Scientist: The target is S-phase kinase-associated protein 1A from Stramenopiles: MSDAAAPAQDAPAQEDLRKVNLVSMDGDSFEVSRSVAAMSELVKTLISDDADDDEVQEIPLPNVKSPVLSKVIEFCSQHHNSPMREIEKPLKSADMHDVVSDWDANFVDIEQEILFELILAANYMDIKSLLDLACAKVASMIKGKTPQEIRETFNIVNDFTPEEEAQIREENKWCEEA

The starting design is a 69-residue minibinder: QSLYSLEQRESITEKEVREAVREDAKKYLSGPHQDIAEFFFNYFKEYAGVTPEELALIMYIVVKFFKNQ

This is the structural model for those sequences.
């Protein structure tokens, strides 16, 4: 009469725990589950479905430095089985804690050089949610500010090479004459 | 017009910013980074209340950062 119930076929798809190694530009290797790695559409296309369970595939990421890849993996580990909330546009607040989870807000509360490198990495690796989050952080830093406040926030200085400055002077010369 | 020279003006249009982004991206960035610059222009244009001056400054920052990649 009552058999032990077989596992329900309706169970959610199981997380793929088989490992891959993501290898940074610096040559450092980061072992992650395939489920975590598959948050990157780039890496997902590179993973072989025919690999044995004992084989850990190496996936080189020559455009991503180790510190940045570590941050990317942190994000993917958080979200591979708990999707990030959609971020509304336009932002309703300059405070990221008002527009994303506290974890996501803290994750992008980082040095701006790393933030922009994360944007580049997220685009390269095709991780849409990470790209959305990092871009939303930049937008939050700008929201409601004057141009002078924005310059101060990003510590903007004239940083053109002598060649670039010479070209800008030529462009401005013609604009002034018109 | 470069993004830097637009930044110095008090009155600019979104069309001028778009053309400056394309010119600066072509001049300073590789093909993949040119695509990223276009993505950011469209992304930030969607935010209500962003003036053309603010957009030019944002895009100046974006291009400057990716130039060194």
């Amino acid at each position: 009469m009552s058999d032990a119930a077989a596992p329900a076929q309706d169970a959610p798809a199981q997380e793929d725990l088989r490992k891959v190694n993501l290898v940074s530009m610096d040559g450092d290797s980061f072992e992650v589950s395939r489920s975590v790695a598959a948050m990157s559409e780039l890496v997902k296309t590179l993973i072989s479905d025919d690999a044995d369970d004992d084989e850990v595939q190496e996936i080189p990421l020559p455009n991503v430095k180790s510190p940045v890849l570590s941050k990317v993996i942190e994000f993917c580990s958080q979200h591979h089985n708990s999707p990030m909330r959609e971020i509304e546009k336009p932002l309703k607040s300059a405070d990221m804690h008002d527009v994303v989870s506290d974890w996501d807000a803290n994750f992008v509360d980082i040095e701006q050089e790393i933030l922009f490198e994360l944007i580049l990495a997220a685009n390269y690796m095709d991780i849409k949610s990470l790209l959305d989050l990092a871009c939303a952080k930049v937008a939050s830093m700008i929201k409601g500010k004057t141009p002078q406040e924005i310059r101060e926030t990003f510590n903007i200085v004239n940083d053109f090479t002598p060649e670039e400055e010479a070209q800008i002077r030529e462009e401005n010369k013609w604009c002034e004459e018109a | 017009q470069s993004l830097y020279s637009l930044e110095q003006r008090e009155s600019i249009t979104e069309k001028e910013v778009r053309e400056a982004v394309r010119e600066d991206a072509k001049k300073y960035l590789s093909g993949p980074h040119q695509d990223i610059a276009e993505f950011f222009f469209n992304y930030f244009k969607e935010y209500a209340g962003v003036t053309p001056e603010e957009l030019a400054l944002i895009m100046y920052i974006v291009v400057k950062f990716f130039k060194n990649q």

What does the site look like?

Colleague: It is mostly helical, with a hydrophobic surface that includes target Phe116, Ile119, Leu120, Cys135 and Ile142, bordered by loops carrying Lys89 and Phe160. The binder covers it mainly with helices 3 and 4. All the structures and every shift in binding come from computation, not from measurement.

Scientist: Let's compare each mutant with the incumbent, the best design so far. What do I36L and I61K do together?

Colleague: Predicted affinity is higher, so both carry forward. In binder helix 3, Leu36 settles against target Asn123, which isoleucine only grazes. In helix 4, Lys61 keeps isoleucine's contacts with target Phe116 and Phe154, plausibly through its hydrocarbon stem. Neither substitution can be credited alone.

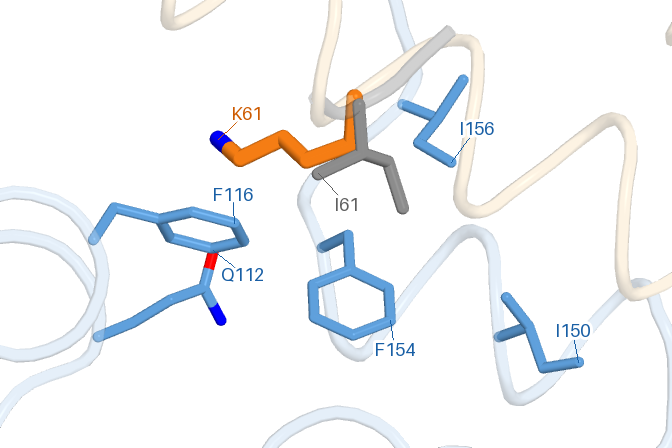
I61K beside target Phe116, Phe154 and Ile156, with the old side chain gray, the new one orange and target residues blue. Throughout, dashed lines are the polar contacts of just the one model drawn; the text goes by what most predictions agree on, which may be fewer bonds.

Scientist: What about Y43F, in helix 3?

Colleague: Computed binding goes up, making this the incumbent. The ring gives up a hydrogen bond to the backbone of target Asp132, but stays against Asp132, Cys135 and Ala136 and reaches Ala139. This patch may suit a purely nonpolar ring better.

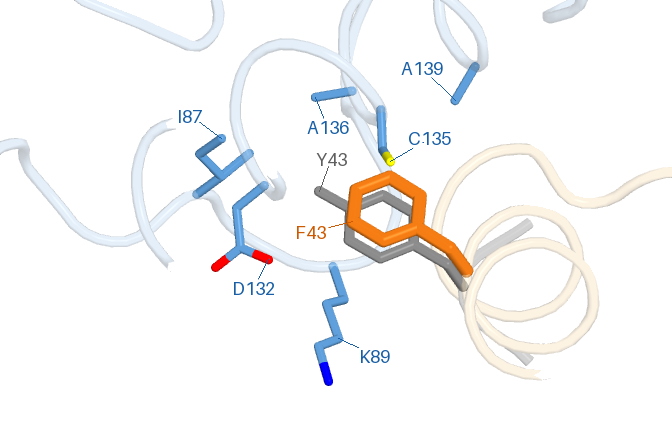
Y43F with target Asp132, Cys135, Ala136 and Ala139.

Scientist: And E7L, in helix 1?

Colleague: It is computed to be favorable and is kept. Glutamate forms a salt bridge with target Arg151, whereas leucine hardly reaches that residue. The contacts don't explain the gain.

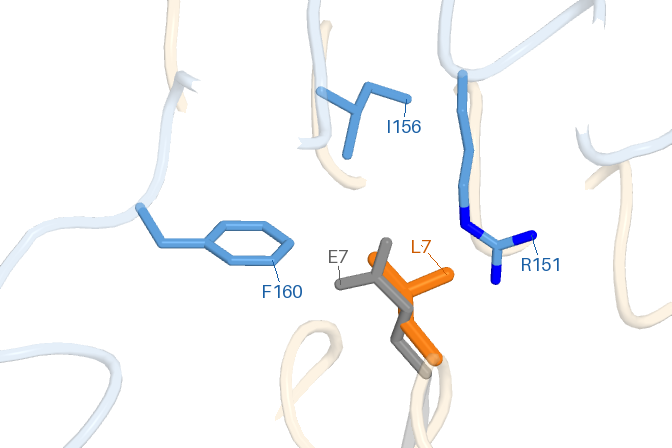
E7L near target Arg151, Ile156 and Phe160.

Scientist: How does Y28A with F39S fare?

Colleague: The modelled interaction gets weaker, so the incumbent stays. Binder position 28, in helix 2, has no stable target contact either way. In helix 3, Phe39 lies against target Leu131 and Cys135, and the small, polar serine loses both. That is the likelier cause, though Y28A could affect the binder's own fold.

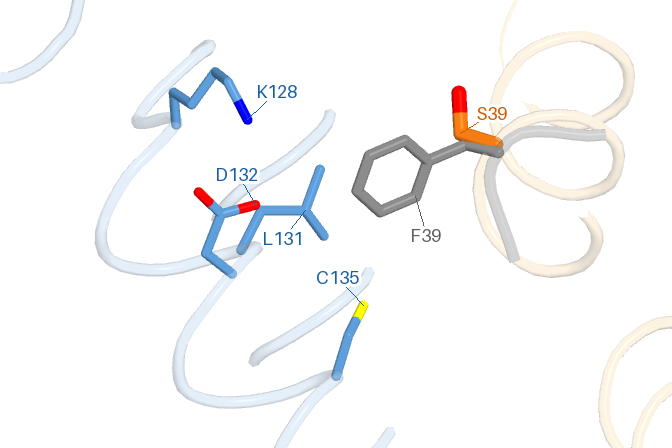
F39S with target Leu131, Asp132 and Cys135.

Scientist: What happens with F43D and V62F?

Colleague: Predicted affinity is lower, and neither is kept. Binder Asp43 gains a salt bridge to target Lys89, but loses the ring's packing and puts a negative charge near target Asp132, probably a poor trade. Position 62, in helix 4, only skims the target with either side chain, although its share can't be separated.

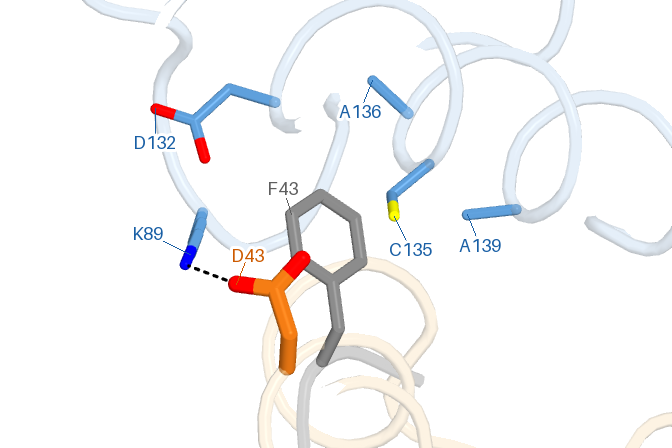
F43D among target Lys89, Asp132, Cys135 and Ala136.

Scientist: What does L36A do?

Colleague: Computed binding goes down sharply, so leucine stays. It rests on target Asn123 and Leu131, while alanine just brushes Asn123. Nearby, binder His33 also loses target Leu120. A methyl group seems too small to fill this space.

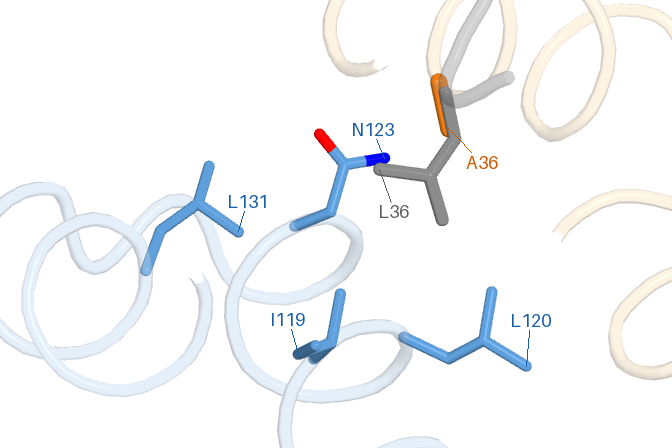
L36A with target Ile119, Leu120, Asn123 and Leu131.

Scientist: And Y47H, further along helix 3?

Colleague: Predicted affinity is about the same, and the incumbent keeps tyrosine. Histidine loses contact with target Ile87 and Glu88, but retains Lys89, Leu91 and the backbone-to-backbone hydrogen bond with Leu91. Those shared contacts may be the ones that matter.

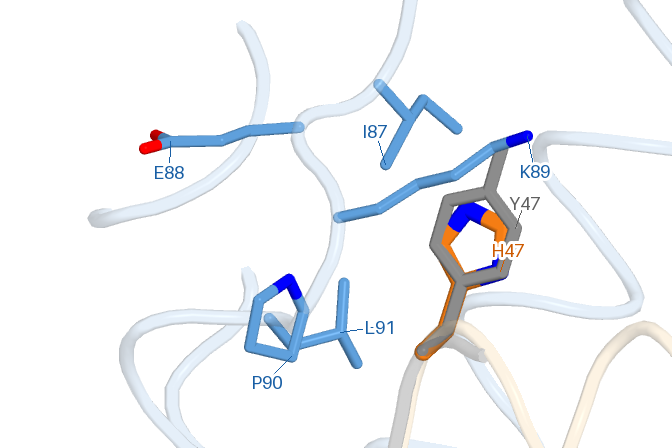
Y47H against the target loop from Ile87 to Leu91.

Scientist: How about F43I with Q69V?

Colleague: The pair is computed to be strongly unfavorable and is dropped. Binder Phe43 spans target Asp132, Cys135 and Ala136, whereas isoleucine reaches only Cys135. The binder's terminal residue 69 touches target Leu120 either way. I suspect a short, branched side chain cannot replace the broad ring, but this mutant doesn't isolate that.

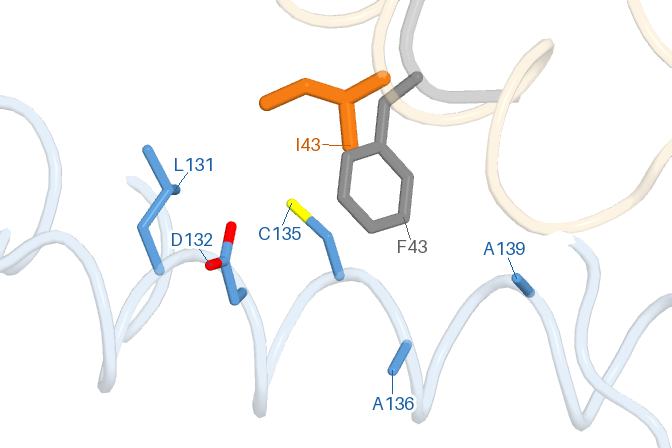
F43I with target Asp132, Cys135 and Ala136.

Scientist: What comes of F66D, in helix 4?

Colleague: The modelled interaction gets much weaker, so phenylalanine remains. Its ring leans on target Leu120, which aspartate scarcely meets, and binder Ala48 and Val50 lose their hold on target Ile142. A charge facing this hydrophobic surface probably sheds water without finding a partner in return.

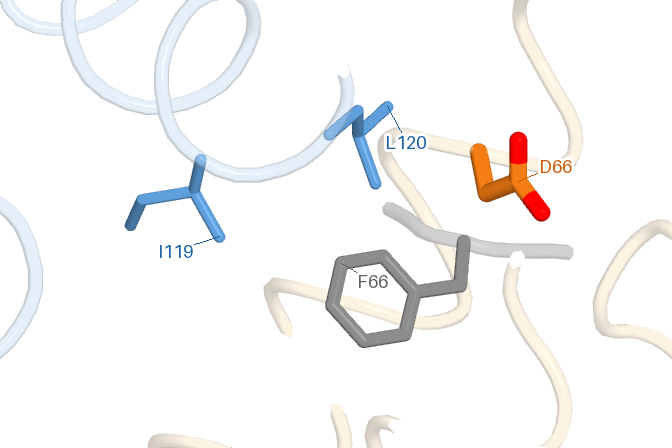
F66D beside target Ile119 and Leu120.

Scientist: And L36V together with E46D?

Colleague: That mutant scores far below the incumbent in predicted binding and is set aside. Binder Val36 keeps target Asn123 but loses Leu131. In the same helix, Asp46 lacks the salt bridge that glutamate makes with target Lys89. Each side chain is a carbon shorter, so lost reach at either position could be responsible.

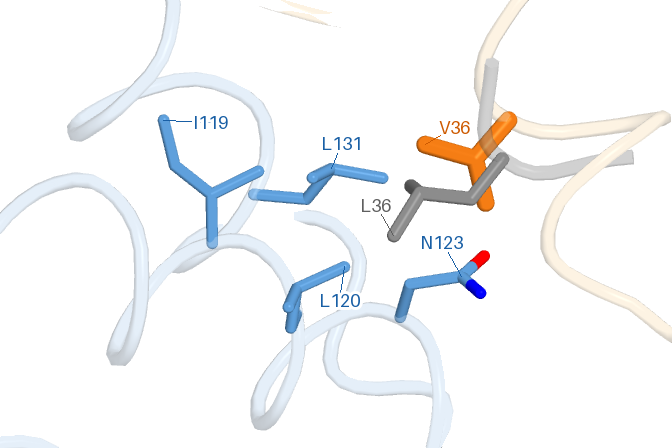
L36V with target Ile119, Leu120, Asn123 and Leu131.

Scientist: What about V50L and K61Q?

Colleague: Predicted affinity is much lower, and neither carries forward. Binder position 50, in a loop, touches target Ile142 before and after. Binder Gln61 keeps target Phe116 and hydrogen-bonds to Gln112, but leaves Phe154. Binder Ala48 also comes away from target Ala139 and Ile142. Lost packing seems to outweigh the new bond, with either substitution possibly to blame.

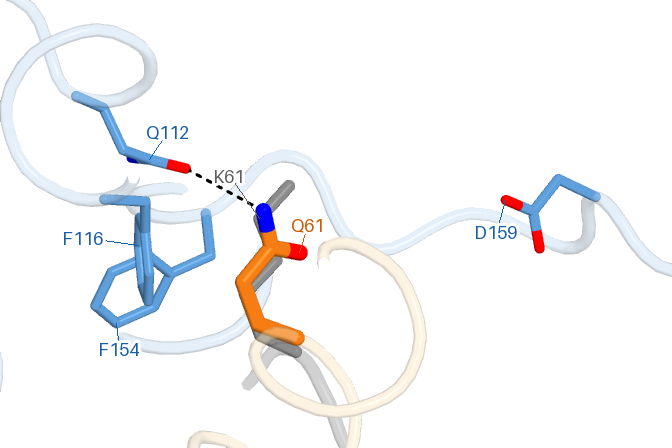
K61Q among target Gln112, Phe116 and Phe154.

Scientist: How does L7F compare?

Colleague: Computed binding hardly moves, so leucine stays. Like leucine, the ring makes only glancing contact with target Arg151, so the added bulk apparently finds little to rest on.

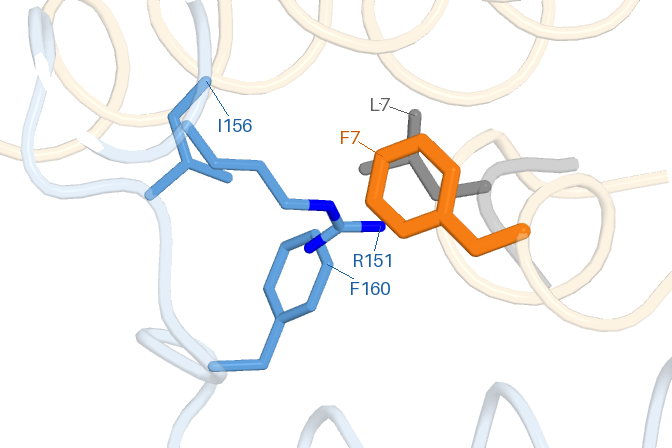
L7F near target Arg151, Ile156 and Phe160.

Scientist: And L57K, in helix 4?

Colleague: It is computed to be highly unfavorable and isn't kept. Leucine nestles among target Pro147, Ile150, Arg151 and Ile156. Lysine cannot be placed reliably, so its contacts are unknown. A positive charge would plausibly sit badly in a largely nonpolar pocket beside an arginine.

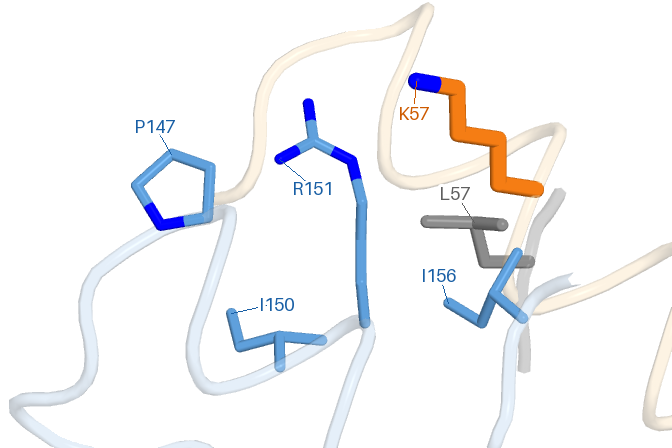
L57K with target Pro147, Ile150, Arg151 and Ile156.

Scientist: What does F40M do, in helix 3?

Colleague: The modelled interaction gets stronger, and this mutant becomes the incumbent. Both side chains lie against target Ile119 and Cys135, while binder Phe39 loses its contact with that cysteine. Flexible methionine may fit more comfortably than a rigid ring, but the contacts alone don't show why.

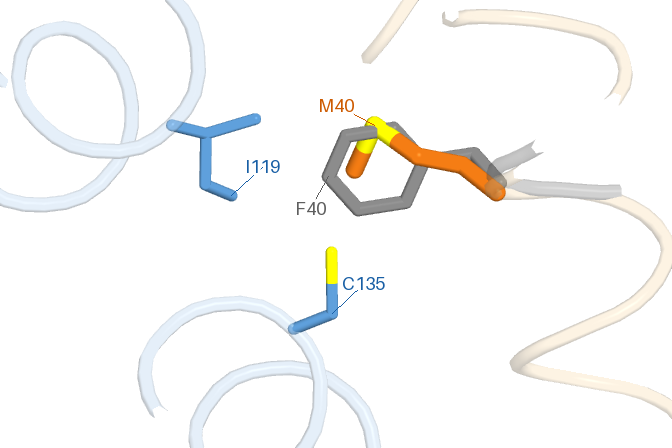
F40M beside target Ile119 and Cys135.

Scientist: How about K27S with F44L?

Colleague: It scores about level with the incumbent in predicted binding, and neither is adopted. Binder position 27, in helix 2, makes no lasting target contact in either form. In helix 3, Leu44 keeps the ring's contacts with target Val138 and Ala139 but loses Ile142. A smaller hydrophobic residue appears adequate here.

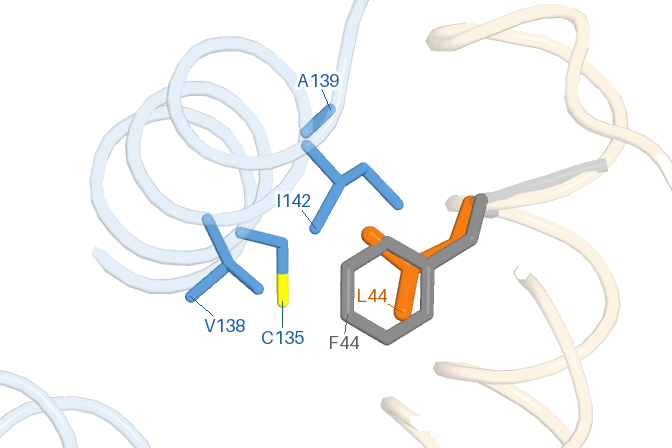
F44L with target Val138, Ala139 and Ile142.

Scientist: And Y4F with V50A?

Colleague: The modelled interaction is essentially unchanged, so the incumbent stands. In binder helix 1, Phe4 keeps tyrosine's contacts with target Phe160 and Ile168 and adds Glu164, suggesting the hydroxyl is dispensable. Binder Ala50 gives up only a faint touch on target Ile142.

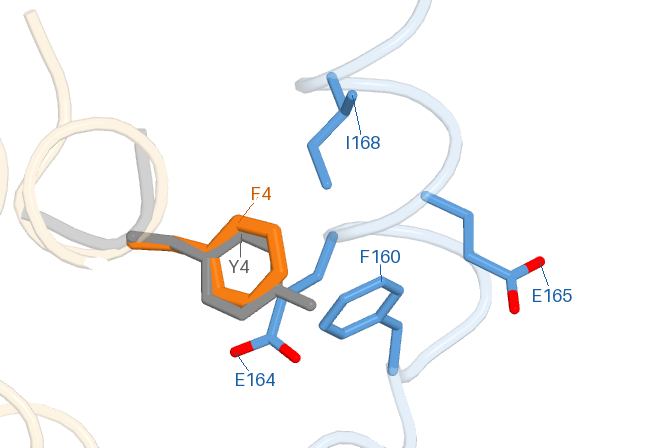
Y4F among target Phe160, Glu164 and Ile168.

Scientist: Which design ranks highest overall?

Colleague: The one carrying E7L, I36L, F40M, Y43F and I61K: QSLYSLLQRESITEKEVREAVREDAKKYLSGPHQDLAEFMFNFFKEYAGVTPEELALIMYKVVKFFKNQ

Its predicted affinity is far higher than the starting design's, and its interface is modelled with confidence.

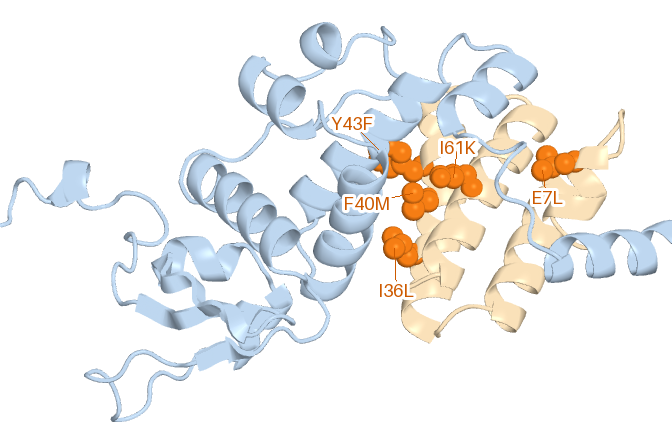
The whole final complex, with the target pale blue, the binder pale orange and the side chains that differ from the start as orange spheres.

Scientist: So what does this target want from a binder?

Colleague: The predictions favor well-fitted nonpolar side chains along binder helices 3 and 4. In helix 3, that means leucine at 36 against target Asn123 and Leu131, methionine at 40 against target Ile119 and Cys135, and phenylalanine at 43 across target Asp132, Cys135 and Ala136. In helix 4, they favor leucine at 57 in the pocket by target Ile150, and phenylalanine at 66 on target Leu120.

More tentatively, since the evidence comes from paired substitutions, they favor binder Phe39 on target Leu131, binder Glu46 reaching target Lys89, and binder Lys61 lying along target Phe116 and Phe154. There appears to be latitude elsewhere on the binder, with phenylalanine tolerated at 4 and 7, leucine at 44 and histidine at 47.

They disfavor shortening binder residue 36, placing lysine at 57 or aspartate at 66, and probably removing the ring at 39 or 43. Where a mutant here gains a salt bridge or hydrogen bond while giving up hydrophobic packing, computed binding goes down, so the packing is the first thing to protect.